# Substitutions in a minibinder against a bacterial 1-acyl-sn-glycerol-3-phosphate acyltransferase

Target sequence: MFYTLAKFLGFLIFKLLFRFGVTGRENIPKTGGFLIAANHLSFLDPPLLALASPRKVFYAAKKGVEHALPHFILKRLGAFRIEKGIRTAMQLLKMGKPIVIFPEGARSSDGSLNKPYSGIGFLAIKAKVPAIPTLIKGTEKALPKKGKMIRPRKVEVIFGQPLFPQYSEKKNGYQEMSEEVMRRIQVLKGDD

Starting binder, 64 residues: GVKLSKEIEEAMKALFRYILTMRGKKTDTWYFEMEDENGNTIILRAPVTLYDDGDVSFTATQIN

Predicted starting complex, target first:
């Protein structure tokens, strides 16, 4: 009850500032572990994904994130230490928890997609969980990586269809799956 | 200063708390781009303070 009210207040905040929209929520598995593989453009991306996802999600973060976010966001977003990211992510996946991962490893400054690390494929294949290609739109214009200007831009989260880990359990298979995730994110983005 | 609705003001406080904490700052100056009723772009300047108890204060002033 309390955290349900907190989720409403959080949603209203994002609606009021950014005209927040979500598409493809039905593509999120109702149980078990999975990866939300999303482009990363802004500090807004993790709390935005937490509000967009029907399930509590976990991501690698610097120490102190738990003090920075409102309690209503923290109920929907778990953080684990970035220094132990792969090991902890694997443990959480095997416990049936969803993980947010950014395949580019860092926020893009211009909105373009970079070559992915094979880490998405490694986690998905080794944990035997699907990856959900996910596009975040508009956060780079609403709150850019650098600068101190906040703009009233529409921000969106689009969850794509699950990609299942039917690839070789070797480095080339990990890379193949990671590249397919990126291609699917590009398809969600369109020809822009 | 510019008067903001209570809902917008609380949303801005939550956003400032997050941004200042992630950047390791207790005070900063932020800018908001908005449109007036005629479609003209206005810029608000907002000095922001994050207190030790997590409270945030700010004052927004139009500068253009």
């Amino acid at each position: 009850m309390f955290y349900t009210l907190a989720k409403f207040l959080g949603f209203l905040i994002f609606k009021l500032l950014f005209r927040f929209g979500v598409t493809g929520r039905e593509n999120i598995p109702k149980t078990g572990g999975f990866l939300i593989a999303a482009n990363h453009l802004s500090f807004l991306d993790p709390p935005l994904l937490a509000l967009a996802s029907p399930r509590k999600v976990f991501y690698a973060a610097k120490k102190g994130v738990e003090h920075a976010l409102p309690h209503f966001i923290l109920k929907r977003l778990g953080a684990f230490r970035i220094e132990k990211g792969i090991r902890t992510a694997m443990q959480l996946l095997k416990m049936g928890k969803p993980i947010v991962i950014f395949p580019e490893g860092a926020r893009s400054s211009d909105g373009s997609l970079n070559k992915p690390y094979s880490g998405i494929g490694f986690l998905a294949i080794k944990a035997k969980v699907p990856a959900i290609p996910t596009l975040i739109k508009g956060t780079e214009k609403a709150l850019p990586k650098k600068g101190k200007m906040i703009r009233p831009r529409k921000v969106e989260v689009i969850f794509g269809q699950p990609l299942f880990p039917q690839y070789s359990e070797k480095k080339n298979g990990y890379q193949e799956m990671s590249e397919e995730v990126m291609r699917r994110i590009q398809v969600l983005k369109g020809d822009d | 200063g510019v008067k903001l609705s209570k809902e917008i003001e609380e949303a801005m406080k939550a956003l400032f708390r997050y941004i200042l904490t992630m950047r390791g700052k207790k005070t900063d100056t932020w800018y908001f781009e908005m449109e007036d009723e005629n479609g003209n772009t206005i810029i608000l300047r907002a000095p922001v303070t994050l207190y030790d108890d997590g409270d945030v204060s700010f004052t927004a002033t139009q500068i253009n």

The site on the acyltransferase was largely hydrophobic. The binder's first helix lay across target I13, L17 and F18 and reached toward target F43, P47 and L69. Its first strand paired with the target loop running from K148 to R151.

Every structure and outcome here came from predicted complexes and their computed interfaces, with nothing measured. Each mutant was compared with the parent sequence, meaning the best design at that point.

## L15->P, R17->S, T21->I

With L15->P, R17->S and T21->I, the modelled interface deteriorated sharply. In the parent sequence, L15 had rested against target F18 and T21 against target A68, which R17 also grazed. The mutant could not be placed reliably. Proline lacks the backbone NH that a helix needs, making it the likeliest cause, though it was not tested alone.

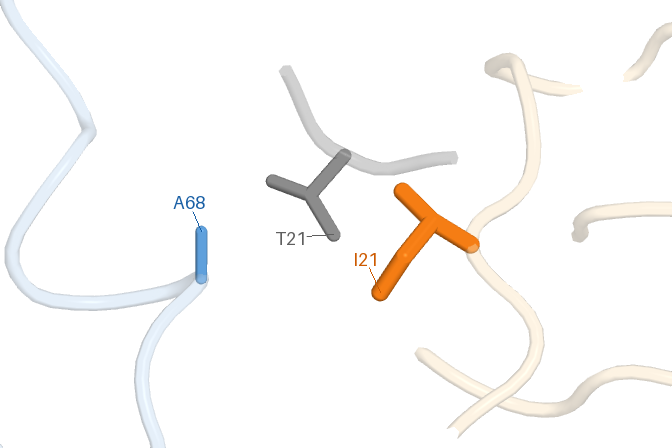
T21->I beside target A68, with the mutant overlaid on the parent's pose (old side chain gray, new one orange, target residues blue). These views use one predicted model apiece and draw its polar contacts as dashes; the discussion ignores those that don't recur across predictions.

## E7->V, Y18->E

The mutant carrying E7->V and Y18->E scored below the parent sequence. Binder E7 had only brushed target L16, whereas Y18 had hydrogen-bonded to the backbone of target F43 and nestled among target F43, P47 and L69. No dependable binding mode emerged, plausibly because a carboxylate is costly to bury among nonpolar side chains.

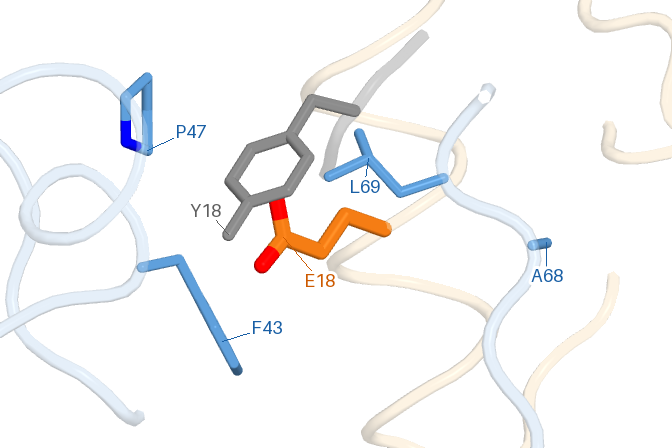
Y18->E with target F43, P47, A68 and L69.

## A11->W, Y18->I

Together, A11->W and Y18->I were expected to hurt binding. The binder's small A11 had fitted against target I13 and L17, where tryptophan may have lacked room. Isoleucine also could not supply the tyrosine's hydrogen bond to target F43. The mutant's placement was uncertain, so both explanations remained inferences.

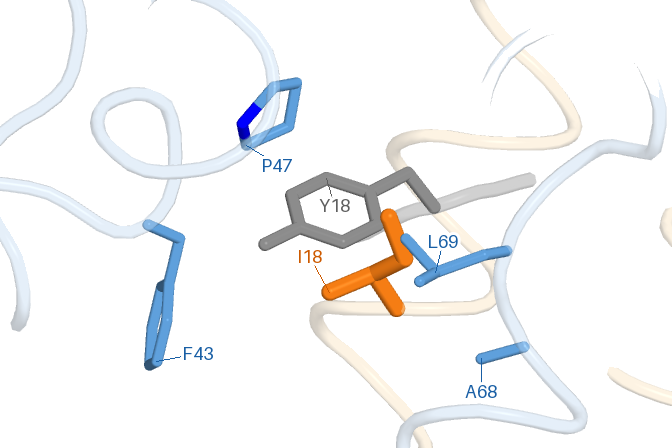
Y18->I among target F43, P47, A68 and L69.

## Y18->V, T29->Y

Computed binding stayed about level with Y18->V and T29->Y, and the parent sequence was kept. Valine still touched target P47 but lost target F43 and L69, along with the hydrogen bond. Binder Y29 lay against target K148 and made a backbone hydrogen bond to it, where threonine had hardly reached. Gains along the strand may have offset losses on the helix.

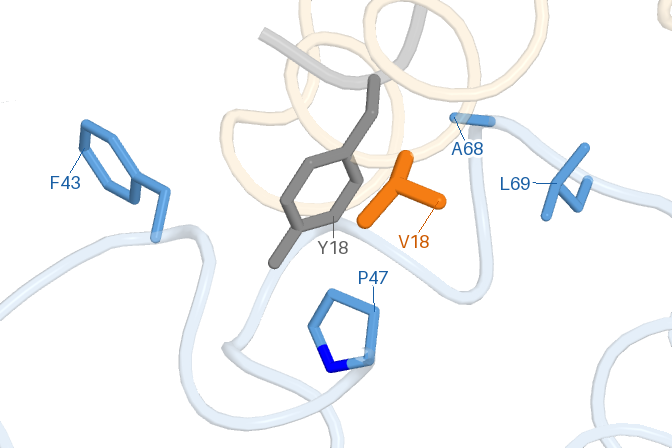
Y18->V shown with target F43, P47, A68 and L69.

## I19->F, D28->S, E33->A

Combining I19->F, D28->S and E33->A sent computed binding far down. Binder I19 had contacted target L143, while D28 and E33 had formed salt bridges with target K148 and R151. The prediction gave no trustworthy arrangement. Removing both acids facing this basic loop probably mattered, and the larger phenylalanine may have added crowding.

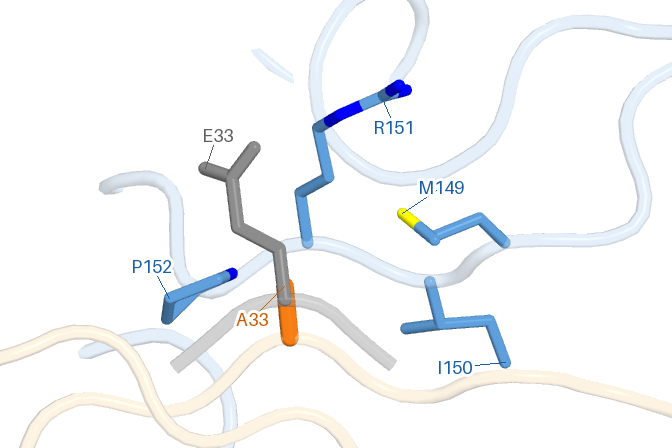
E33->A beside target M149, I150, R151 and P152.

## F16->N, R23->M, F32->V

The F16->N, R23->M and F32->V mutant was expected to be a much weaker binder. Binder F32, and marginally F16, had touched target I150, while R23 had leaned on target F43 and hydrogen-bonded to the backbone of target G147. No reliable complex was predicted. Losing both aromatic rings may have uncovered target I150 or loosened the binder's own core.

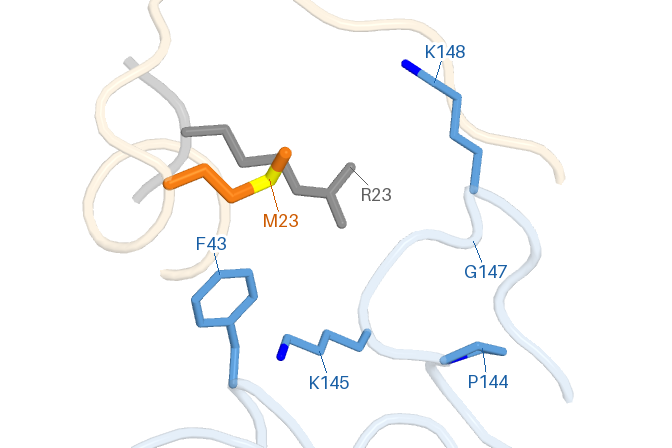
R23->M near target F43, K145, G147 and K148.

## L15->A, T21->W

The modelled interface deteriorated after L15->A and T21->W. Tryptophan kept the threonine's contact with target A68 and added target K62, G64 and V65. Alanine, however, gave up the leucine's hold on target F18, and binder A11 lost target I13. New contacts at the edge of the site apparently did not repay the losses on the hydrophobic helix.

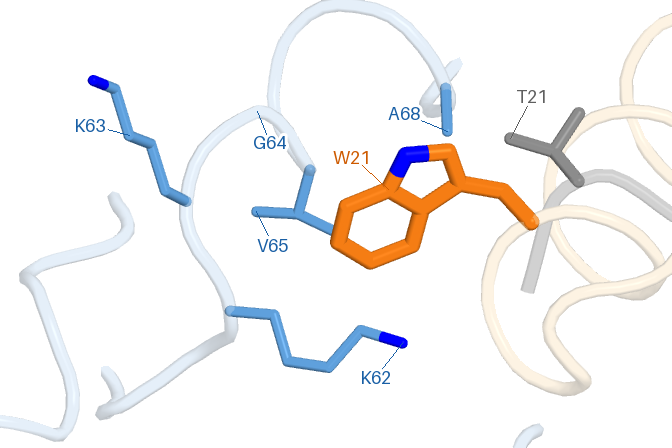
T21->W alongside target K62, G64, V65 and A68.

## I8->R, I19->L

With I8->R and I19->L, the modelled interface improved greatly, and this mutant became the parent sequence. Binder I8 had made no lasting contact, but arginine reached target L16, presumably using its long aliphatic stem. Leucine met target L143 just as isoleucine had. Elsewhere, binder M12 gained target L17 and M22 gained target A68. The helix may have settled more snugly, although neither substitution could be credited separately.

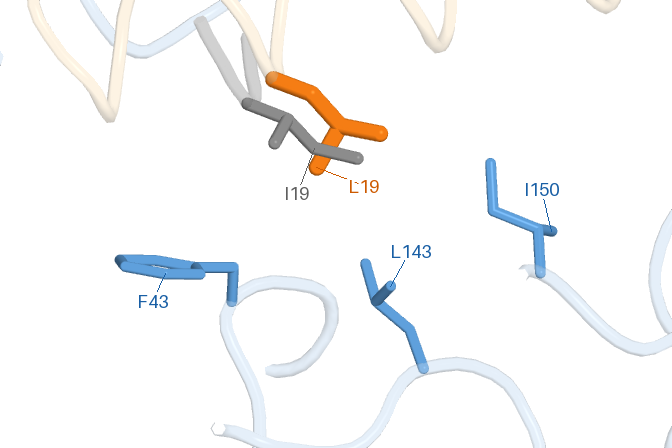
I19->L with target F43, L143 and I150.

## Y31->F, F32->W, E33->L

Computed binding went down with Y31->F, F32->W and E33->L. The strand kept its backbone hydrogen bonds to target K148 and I150, and W32 added a contact with target L17. Leucine still lay against target R151 but could not form the salt bridge. Binder M12, L15 and M22 also lost contacts, suggesting that the bulkier indole may have nudged the helix.

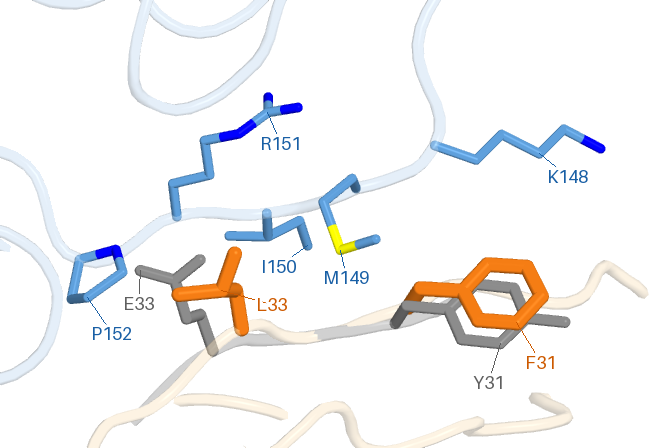
E33->L and Y31->F along the target loop from K148 to P152.

## E7->Y, M12->S

The pair E7->Y and M12->S scored far below the parent sequence. Binder position 7 merely skimmed target L16 with either side chain. Serine retained little of the methionine's contact with target L17, and binder Y18 no longer rested against target F43. A polar residue at position 12 was probably too short to cover this hydrophobic patch.

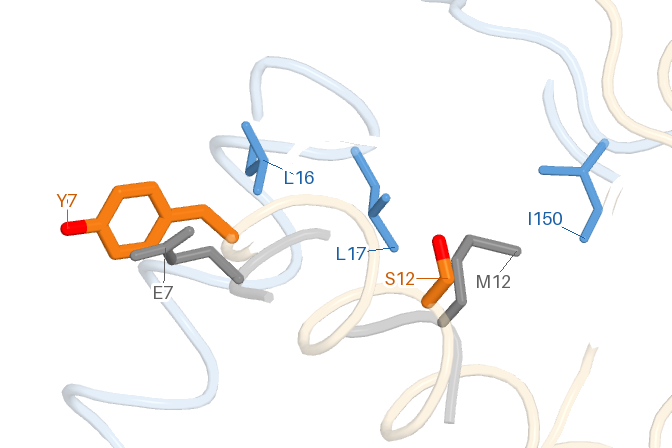
M12->S and E7->Y with target L16, L17 and I150.

## Y18->R, Y31->L, E33->Y

Introducing Y18->R, Y31->L and E33->Y was expected to hurt binding severely. Binder Y18 had sat among target F43, P47, A68 and L69, Y31 had covered target M149, and E33 had paired with target R151. The mutant found no convincing position. Putting a charge in a nonpolar pocket while removing a salt bridge could have weakened the helix and strand contacts at once.

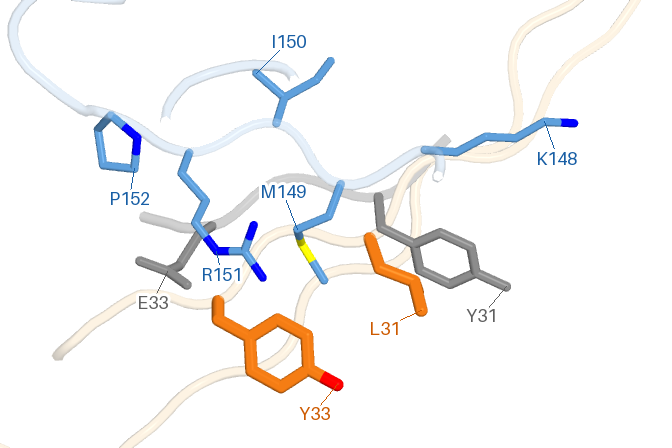
E33->Y and Y31->L beside target K148 to P152, with the mutant overlaid on the parent's pose.

## R8->H, E33->D

After R8->H and E33->D, computed binding fell steeply. Binder R8 had reached target L16, and E33 had touched target P152 and formed a salt bridge with target R151. The new complex was too uncertain to interpret. Both replacements were shorter and aspartate kept the negative charge, so lost reach was a plausible cause.

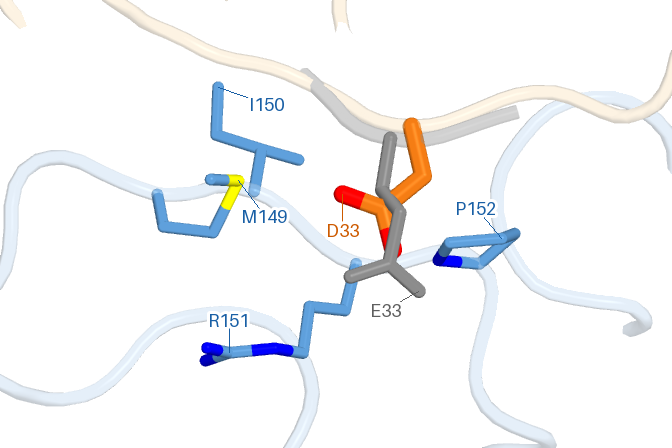
E33->D next to target M149, I150, R151 and P152.

## M12->W, M22->I, R23->G

The mutant with M12->W, M22->I and R23->G scored above the parent sequence and replaced it. Tryptophan kept the contact with target L17 and added target I150, spanning the target's helix and loop. Isoleucine held target F43 but lost target A68, and binder Y18 kept only its hydrogen bond to target F43, without lying against it. Glycine made no steady contact, but R23 had by then only grazed target K148. The bridging tryptophan may have outweighed these losses, though it was not tested alone.

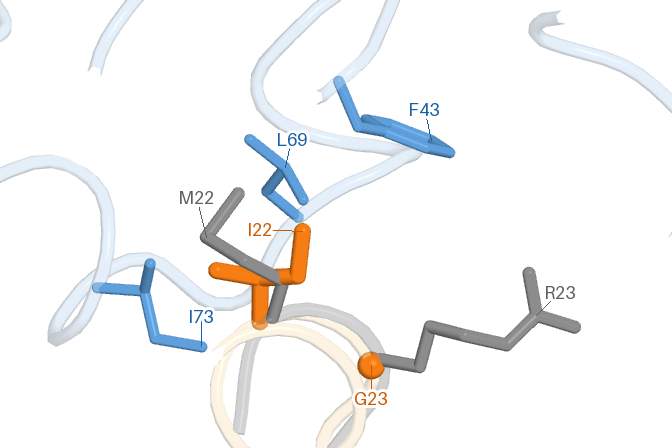
M22->I and R23->G near target F43, L69 and I73, with the old binder overlaid on the new pose.

## E7->Y, Y18->F, D28->Q

A much weaker binder was expected from E7->Y, Y18->F and D28->Q. Binder position 7 stayed at the fringe of target L16. Phenylalanine kept target P47 but, lacking a hydroxyl, lost the hydrogen bond to target F43. Glutamine touched target K148 without the aspartate's salt bridge. Losing both polar interactions together probably explained the drop.

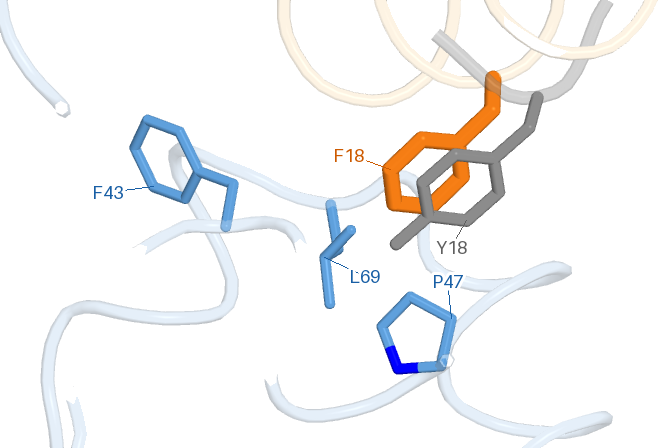
Y18->F with target F43, P47 and L69.

## E7->Q, Y18->F, T21->N

The combination of E7->Q, Y18->F and T21->N scored below the parent sequence. Glutamine, like glutamate, scarcely met target L16. Phenylalanine contacted target F43 and P47 but again lacked the hydrogen bond. Asparagine traded the threonine's contact with target I73 for a hydrogen bond to the backbone of target A68, which seemingly did not make up for what was lost.

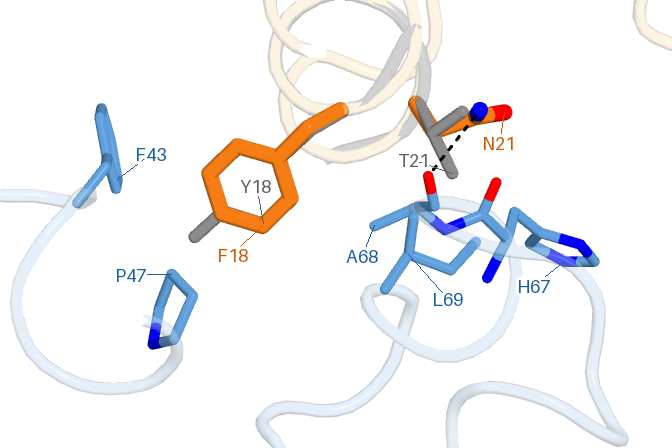
Y18->F and T21->N near target F43, P47, A68 and L69, with the old binder overlaid on the new pose.

## Y18->M, I22->L, W30->E

With Y18->M, I22->L and W30->E, the modelled interface deteriorated greatly. Binder Y18 and I22 had both engaged target F43, and W30 had spread across target L143, K148 and I150. The mutant had no well-defined placement. Glutamate might have suited the target lysine, but it was unlikely to replace an indole over the hydrophobic neighbours, and methionine offered no hydroxyl.

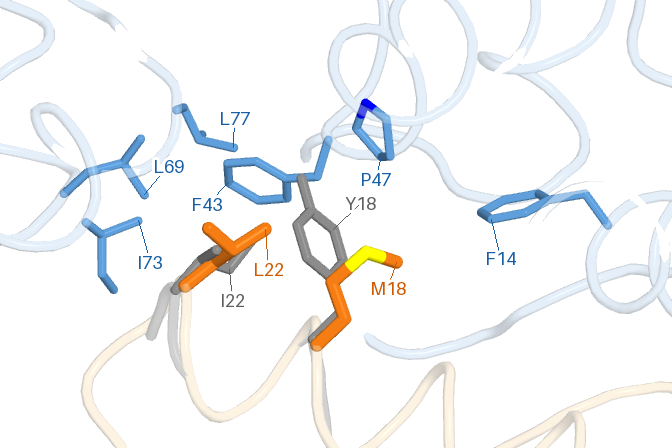
I22->L and Y18->M near target F43, P47, L69 and I73, with the mutant overlaid on the parent's pose.

## Final design: I8->R, M12->W, I19->L, M22->I, R23->G

The best design scored far above the starting binder, and its interface was predicted with confidence.

Final sequence: GVKLSKEREEAWKALFRYLLTIGGKKTDTWYFEMEDENGNTIILRAPVTLYDDGDVSFTATQIN

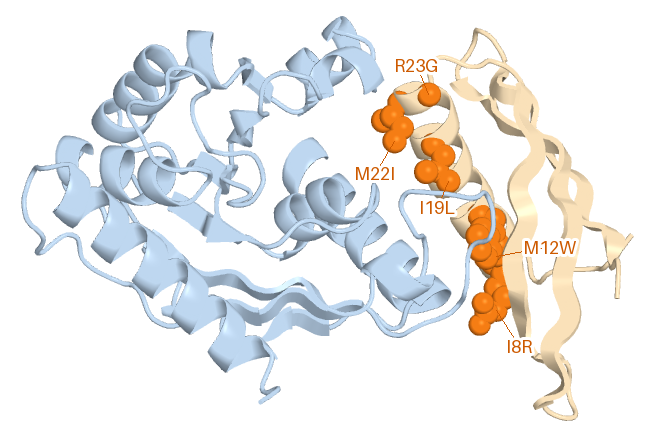
The final complex, with the target pale blue, the binder pale orange and the side chains changed from the start as orange spheres.

## What the predictions favored

On the binder's helix, the predictions favored nonpolar coverage of target I13, L16, L17 and F18, supplied by the long R8, small A11, large W12 and L15. Binder W12 and L15 also reached target I150, while L19 and I22 covered target L143 and F43. Tyrosine was preferred at position 18, where it hydrogen-bonded to the target backbone, although valine was tolerated alongside T29->Y.

On the strand, they favored backbone pairing of binder positions 31 and 33 with target K148 and I150. The aromatic W30, Y31 and F32 covered target L143, M149 and I150, and the acidic D28 and E33 faced target K148 and R151.

Mutants fared worse when they put proline in the helix, shrank binder position 12 or 15, placed a charge at 18 or 30, or removed or shortened the strand's acids. Substitutions always came in groups, so these single-position preferences remained inferences.